# Mutating a minibinder against a J517_1871 family lipoprotein

The target, a J517_1871 family lipoprotein from Enterobacterales (possibly one domain of it): MNKVILGLSFLLAGCATDDLLKNDFPSVVEKNAPSNLVGVWTGSTGPYLTTLIIKENGSGLSCYSWNNNNAIGKIKYDGQEIRLQDGSRLQIKNIDELNLIAHAPYYMGADYTFYKDNELKNASPYCEKEISIH

The starting binder, 67 residues long: QKNKEYLFAGKSPKEKIIEELSFIILEKIRKELGLDDDDADPLFQPKLFLRIFDIIKAFLQDIFDNQ

Computed backbone of the complex, before any changes:
């Protein structure tokens, strides 16, 4: 057995959870977002430079960018968490005027720090363009 | 590049090394598995790669802490 294949199988076994394959985003009901959450946020999430837009009604967009790997999707704030169209969840740990700290609740999940970026100055070129079209 | 500099802002030298190694390992995994094709489902790939990256980083952190 190739050591690369064995190592990869071990990593994938660590990723295999219900919430990887689960996506209840369509059933999530948006809640109004608190004023300190509303706005545009840019930060590092795993390999991605990620920009989140959160509107007062709790709707919004997420935009991931990593070299040529880009994705944009919808957001819903459910009153506690930021829910993403791919079924991902971000648990809000701390919000102040400049910083949003969110936790990914899956196995070995990380805390992500986002910074207020209402002018899209720190967003990727892809995300700056796609978000500005709205 | 501008995006790379932002990704590492405010991180300790140890954290930067761990994240750079995590990028290298993840990119290798993507290429070995053929997951770098733009035709793949773009909504599913961020969910997958976020998790793989976080697991790689956790393993590297544990290695660096236990030497």

The binder met the site with three helices. Helix 1 lay against target T42, S44 and L49, and helix 2 covered target P47 and W66. Helix 3 reached a tyrosine-rich target surface (Y48, Y64, Y106, Y112) and the acidic D19 and D86.

All structures and binding outcomes here are computed predictions, with no measurements behind them. Each variant was made from the best design so far, the incumbent, and its mutations were kept only if it did better.

## K2Y

Binder K2, in helix 1 and without a steady target contact, became tyrosine. The predicted grip stayed about as it was. Y2 hydrogen-bonded to target S65 and touched S124 and P125, while binder N3 lost S124. New contacts alone did not guarantee a gain.

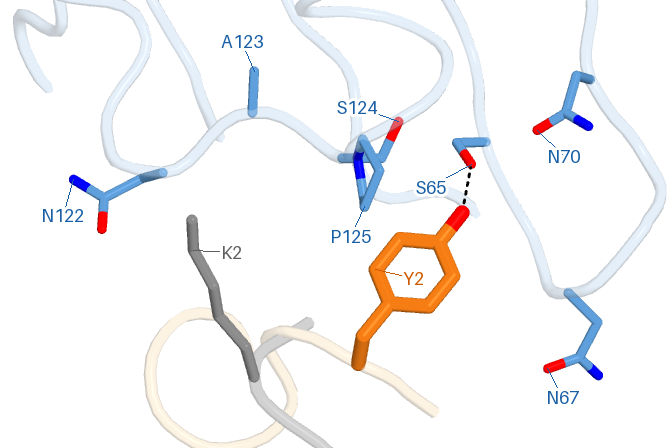
K2Y near target S65, S124 and P125, with the old side chain gray, the new one orange and target residues blue. Only one of the repeated predictions is pictured each time, with dashes for its possible hydrogen bonds; some don't hold up in repeat predictions, and the text doesn't count them.

## L33F

In helix 2, L33 only grazed target L8. Phenylalanine here likely left complex formation unaffected. The ring rested more fully on L8, but that contact was perhaps too peripheral to matter.

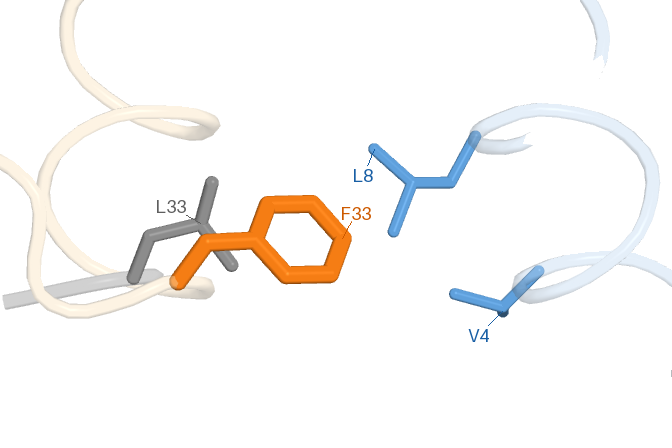
L33F with target V4 and L8.

## Y6L

Y6, in helix 1, hydrogen-bonded to the target's T42 backbone and touched T42, L49 and N122. Leucine seemed inconsequential for predicted binding. It kept target T42 and L49 and added Y115, so nonpolar packing may have offset the lost hydrogen bond.

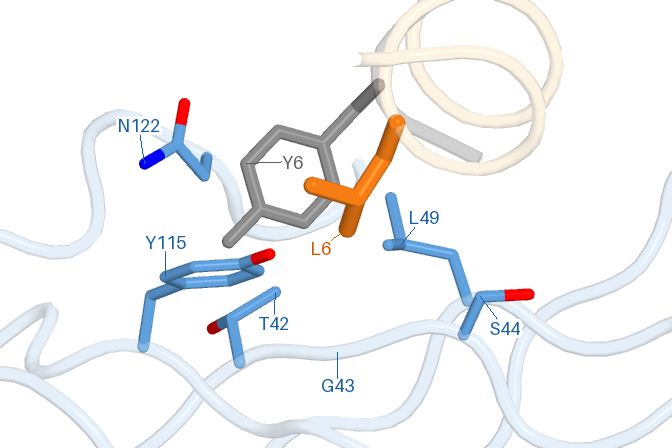
Y6L among target T42, L49, Y115 and N122.

## F49H

Histidine replaced F49, which lay against target Y48 and W66 from helix 3. The modelled hold was essentially unchanged. H49 kept both neighbors and hydrogen-bonded to Y48, suggesting that a polar ring could serve here too.

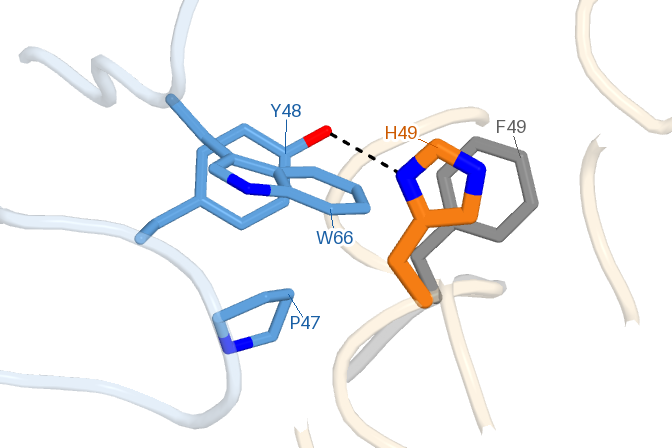
F49H beside target P47, Y48 and W66.

## L50I

L50, in helix 3, nestled against target T45, Y48 and Y64. Isoleucine likely favored complex formation, and this variant became the incumbent. I50 retained those partners, while binder E27 gained target W66 and binder K47 gained a backbone hydrogen bond with target D86. Branching nearer the backbone may have seated the helix better against the tyrosines.

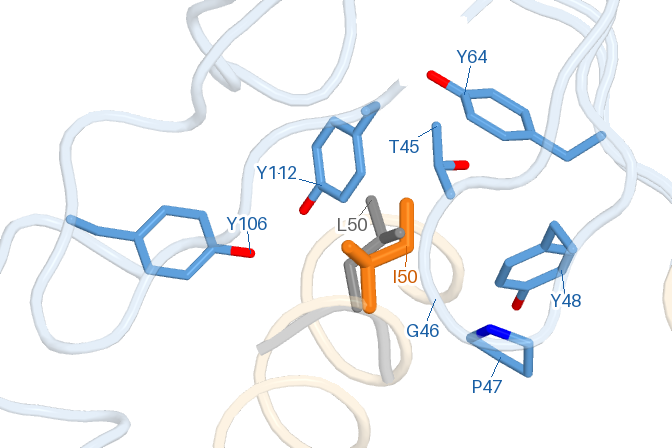
L50I with target T45, Y48 and Y64.

## K2V and F44I

K2 now touched target L49 and hydrogen-bonded to the K121 and A123 backbones, while F44 in helix 3 touched target L20. Valine and isoleucine in their places seemed to make little difference to predicted binding. Neither made a steady contact, so the old interactions were probably dispensable.

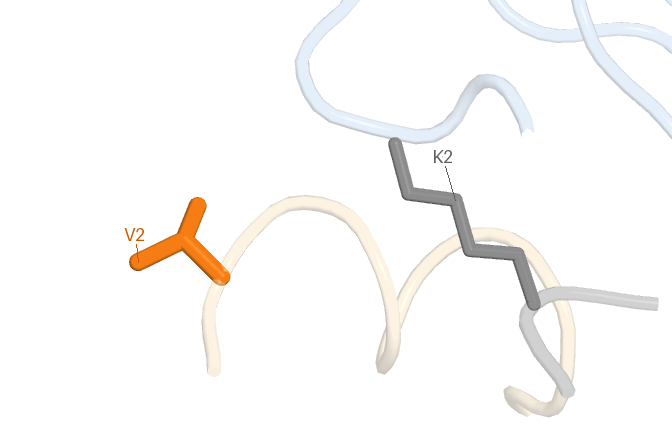
K2V, with the old binder laid onto the new pose and no target residue close enough to draw.

## I52N

I52, a helix 3 residue that brushed target C15, became asparagine. The predicted grip loosened. N52 touched target L12, and binder I55 lost target L11. A polar amide may have been a poor match for this greasy target helix.

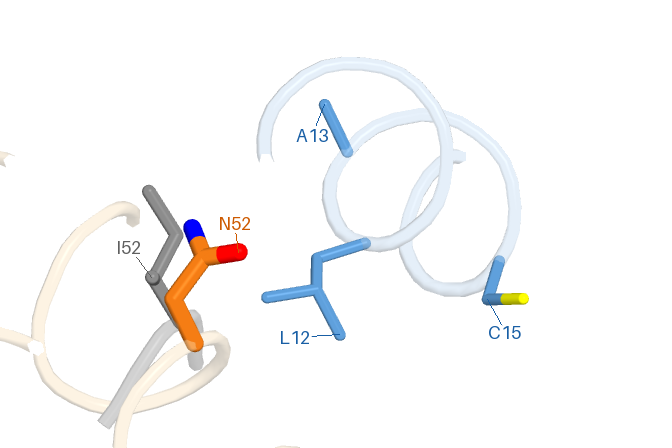
I52N near target L12, A13 and C15.

## F53L

F53, in helix 3, covered target G46 and P47. Leucine likely disfavored complex formation. It kept both contacts, but binder R30 lost its hydrogen bond to target N69 and binder F49 lost target Y48. Leucine's shape may have shifted the surrounding packing.

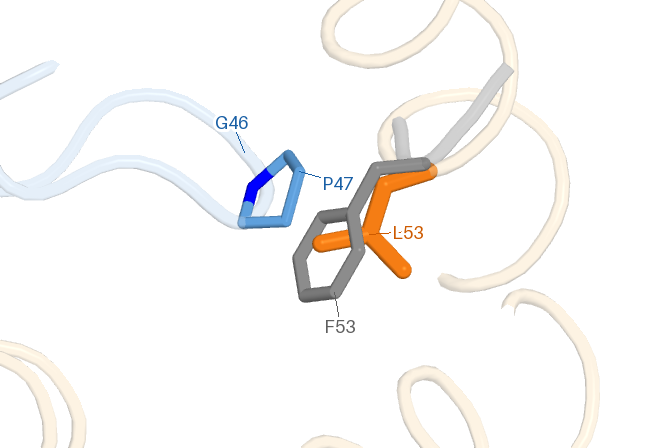
F53L against target G46 and P47.

## N3F

N3, in helix 1, hydrogen-bonded to target S44 and the backbones of P47 and L49. Phenylalanine appeared neutral for predicted binding. The ring lay on target Y48 and L49, plausibly trading polar bonds for buried surface of similar worth.

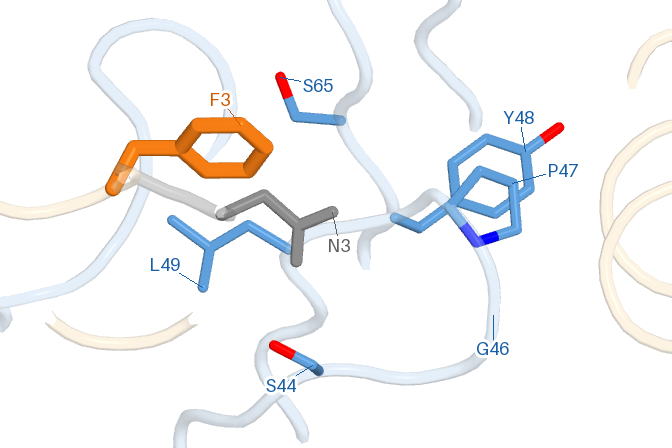
N3F with target S44, P47, Y48 and L49.

## L43H and F53S

In helix 3, histidine replaced L43, which touched target Q85, and serine replaced F53 over target G46 and P47. The computed grip stayed much the same. H43 hydrogen-bonded to the target's I72 backbone, while S53 scarcely reached the ring's former partners. Either histidine compensated or the ring was not essential; the pair could not distinguish these.

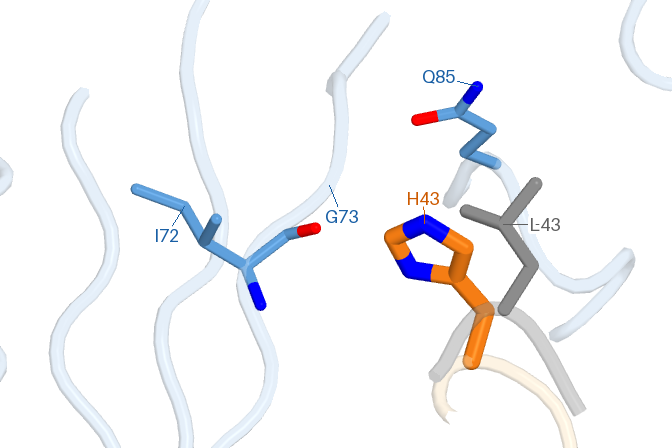
L43H beside target I72, G73 and Q85.

## Y6M

In the incumbent, Y6 touched target L49, Y115 and N122, hydrogen-bonding to the last. Methionine likely promoted complex formation, and it was carried forward with L50I. M6 lay against target T42, Y115 and N122. Its flexible, unbranched chain may have fitted this surface better than either tyrosine or the leucine tried earlier.

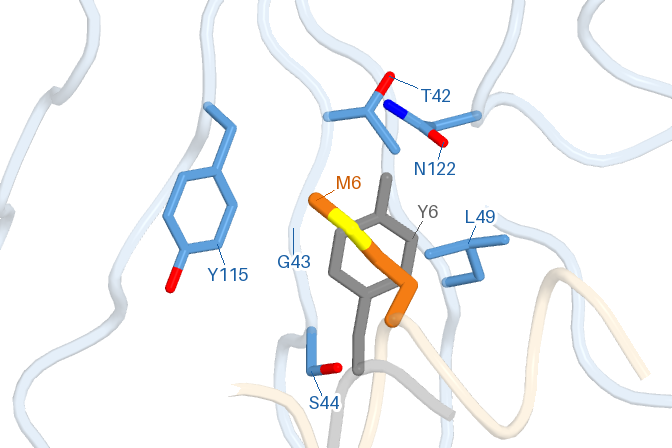
Y6M among target T42, L49, Y115 and N122.

## L26Q and A58M

L26 in helix 2 rested on target P47 and W66, and A58 in helix 3 skimmed target M108. Glutamine and methionine, respectively, seemed strongly unfavorable to predicted binding. Q26 kept its neighbors and M58 pressed on M108. Burying an amide against nonpolar rings was a plausible cost, though neither mutation was tested alone.

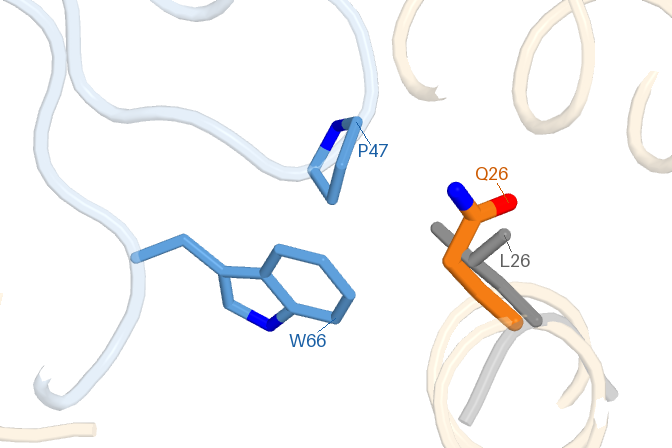
L26Q against target P47 and W66.

## Q45E and I56L

Two helix 3 residues changed: Q45, in faint contact with target Y48, became glutamate, and I56, with no steady contact, became leucine. The predicted grip loosened sharply. E45 grazed target Y48 and N69, and L56 stayed off the target. Binder F23 and F49 lost target W66 and Y48, respectively, but the contacts did not clearly explain so large a drop.

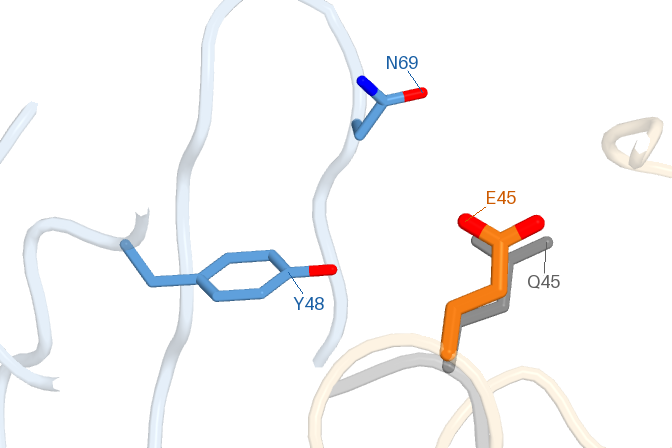
Q45E near target Y48 and N69.

## A9L and P46A

A9 sat in a loop without a steady partner, while P46 in helix 3 touched target Y48, Y64 and A71. Leucine at 9 with alanine at 46 likely favored the complex, and both joined the incumbent. L9 reached target Y115, A46 kept the two tyrosines, and binder L43 gained target Y64. The added nonpolar contact, a helix relieved of proline, or both could have been responsible.

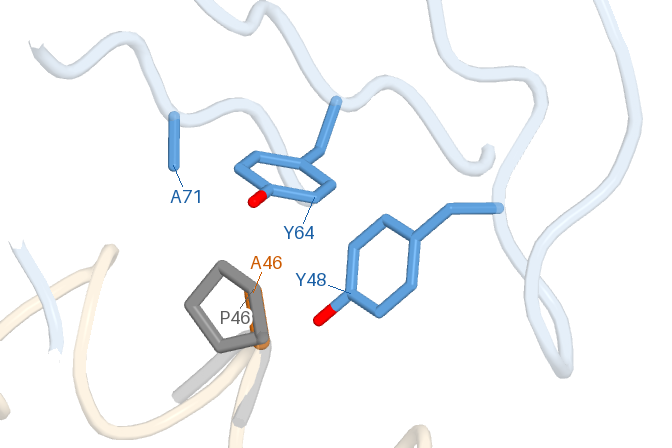
P46A with target Y48, Y64 and A71.

## K2N and A58P

K2 touched target K121 and N122, bonding to the K121 backbone, and A58 now rested on target M108. Asparagine at 2 with proline at 58 appeared to hurt predicted binding. Neither held a steady contact, and binder R51 lost its salt bridge to target D19. Since position 2 had tolerated other changes, proline disrupting helix 3 was the likelier, though unproven, cause.

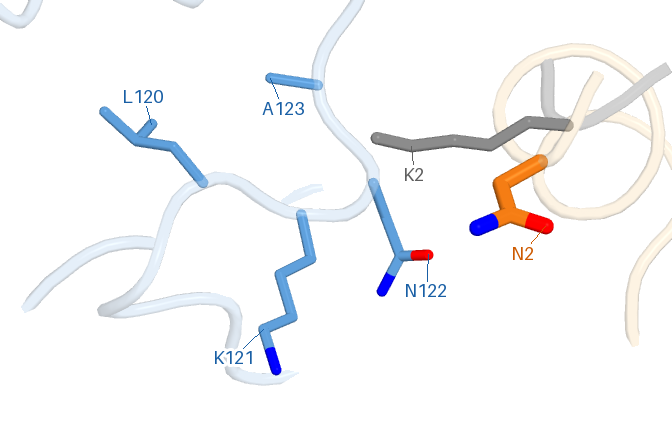
K2N near target L120, K121, N122 and A123.

## A46R

Arginine replaced A46, which sat against target Y48 and Y64. The modelled hold weakened. R46 kept both tyrosines and formed a salt bridge with target D86, but binder P42 lost target A71 and binder L43 lost target Y64 and I72. Its bulk probably displaced more useful packing than the bridge repaid.

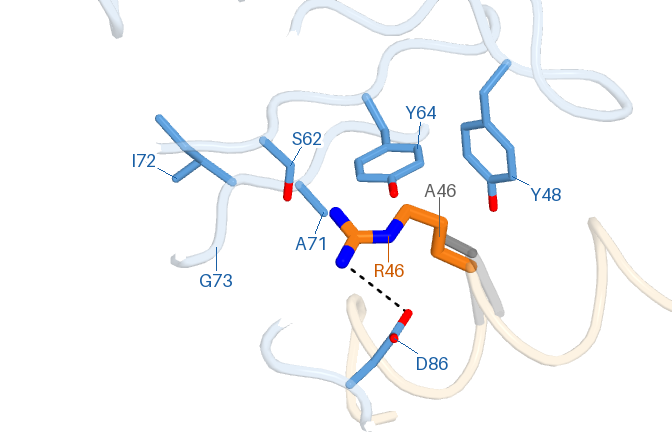
A46R among target Y48, Y64, A71 and D86.

## L7S and Q45F

L7 in helix 1 touched target S44 and L49, while Q45 lightly met target Y48. Serine at 7 with phenylalanine at 45 likely worked against complex formation. S7 hardly reached S44, and F45 still only grazed Y48. Lost leucine packing could explain this, although position 45 may have contributed.

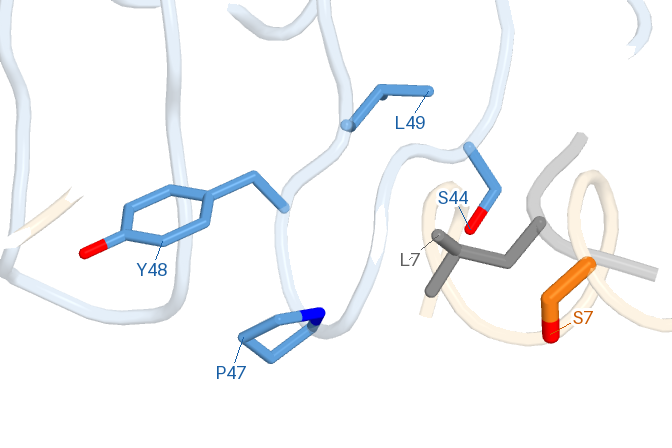
L7S beside target S44 and L49.

## F23R and F49M

F23 in helix 2 lay on target P47 and W66, and F49 on target Y48 and W66. Arginine and methionine, respectively, seemed to leave predicted binding about level. R23 kept only P47, while M49 kept both partners. Their long side chains may have supplied enough packing to replace the rings.

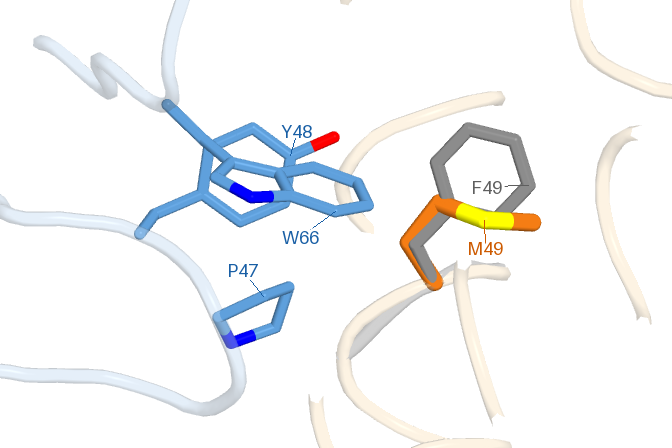
F49M with target P47, Y48 and W66.

## L33F on the updated incumbent

L33, now skimming target K3, G7 and L8, again became phenylalanine. The predicted grip was about the same. This time F33 made no steady contact, consistent with a position at the edge of the interface.

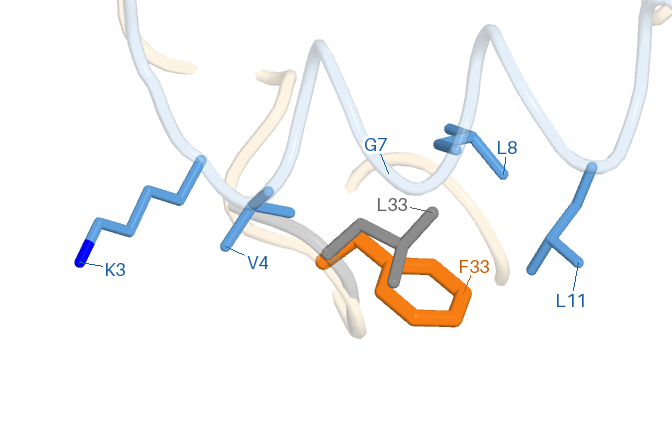
L33F near target K3, G7 and L8.

## The best design

The best design carried Y6M, A9L, P46A and L50I. Its predicted binding was far better than the starting binder's, and its interface was modelled with confidence.

Its sequence: QKNKEMLFLGKSPKEKIIEELSFIILEKIRKELGLDDDDADPLFQAKLFIRIFDIIKAFLQDIFDNQ

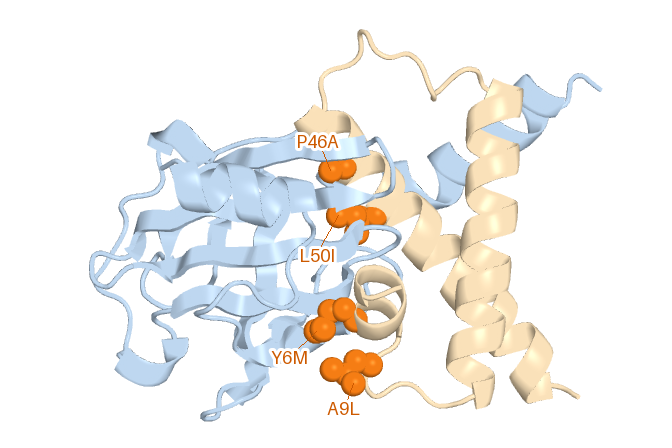
The whole final complex, with the target pale blue, the binder pale orange and side chains that differ from the start as orange spheres.

## What this target wants from a binder

The predictions favored well-fitted nonpolar side chains over extra polar bonds. Against target Y48 and Y64, that meant isoleucine at binder position 50 and something small at 46. Near target Y115, it meant methionine at 6 and leucine at 9, though the mutations at 9 and 46 were only assessed together.

Target P47 and W66 were covered by binder F23, L26, F49 and F53. Positions 23 and 49 tolerated other sizable residues, while leucine at 26 and phenylalanine at 53 looked the safer choices. Polar anchors surrounded this core, though none was mutated: binder R30 to target N69, K47 to the target backbone, R51 to target D19, and D54 to target Y106 and Y112.

The predictions argued against arginine at binder position 46, asparagine at 52 and leucine at 53. They also disfavored the pairs K2N with A58P and L7S with Q45F, and most strongly L26Q with A58M and Q45E with I56L. Even residues that hardly touched the target were not always free to change.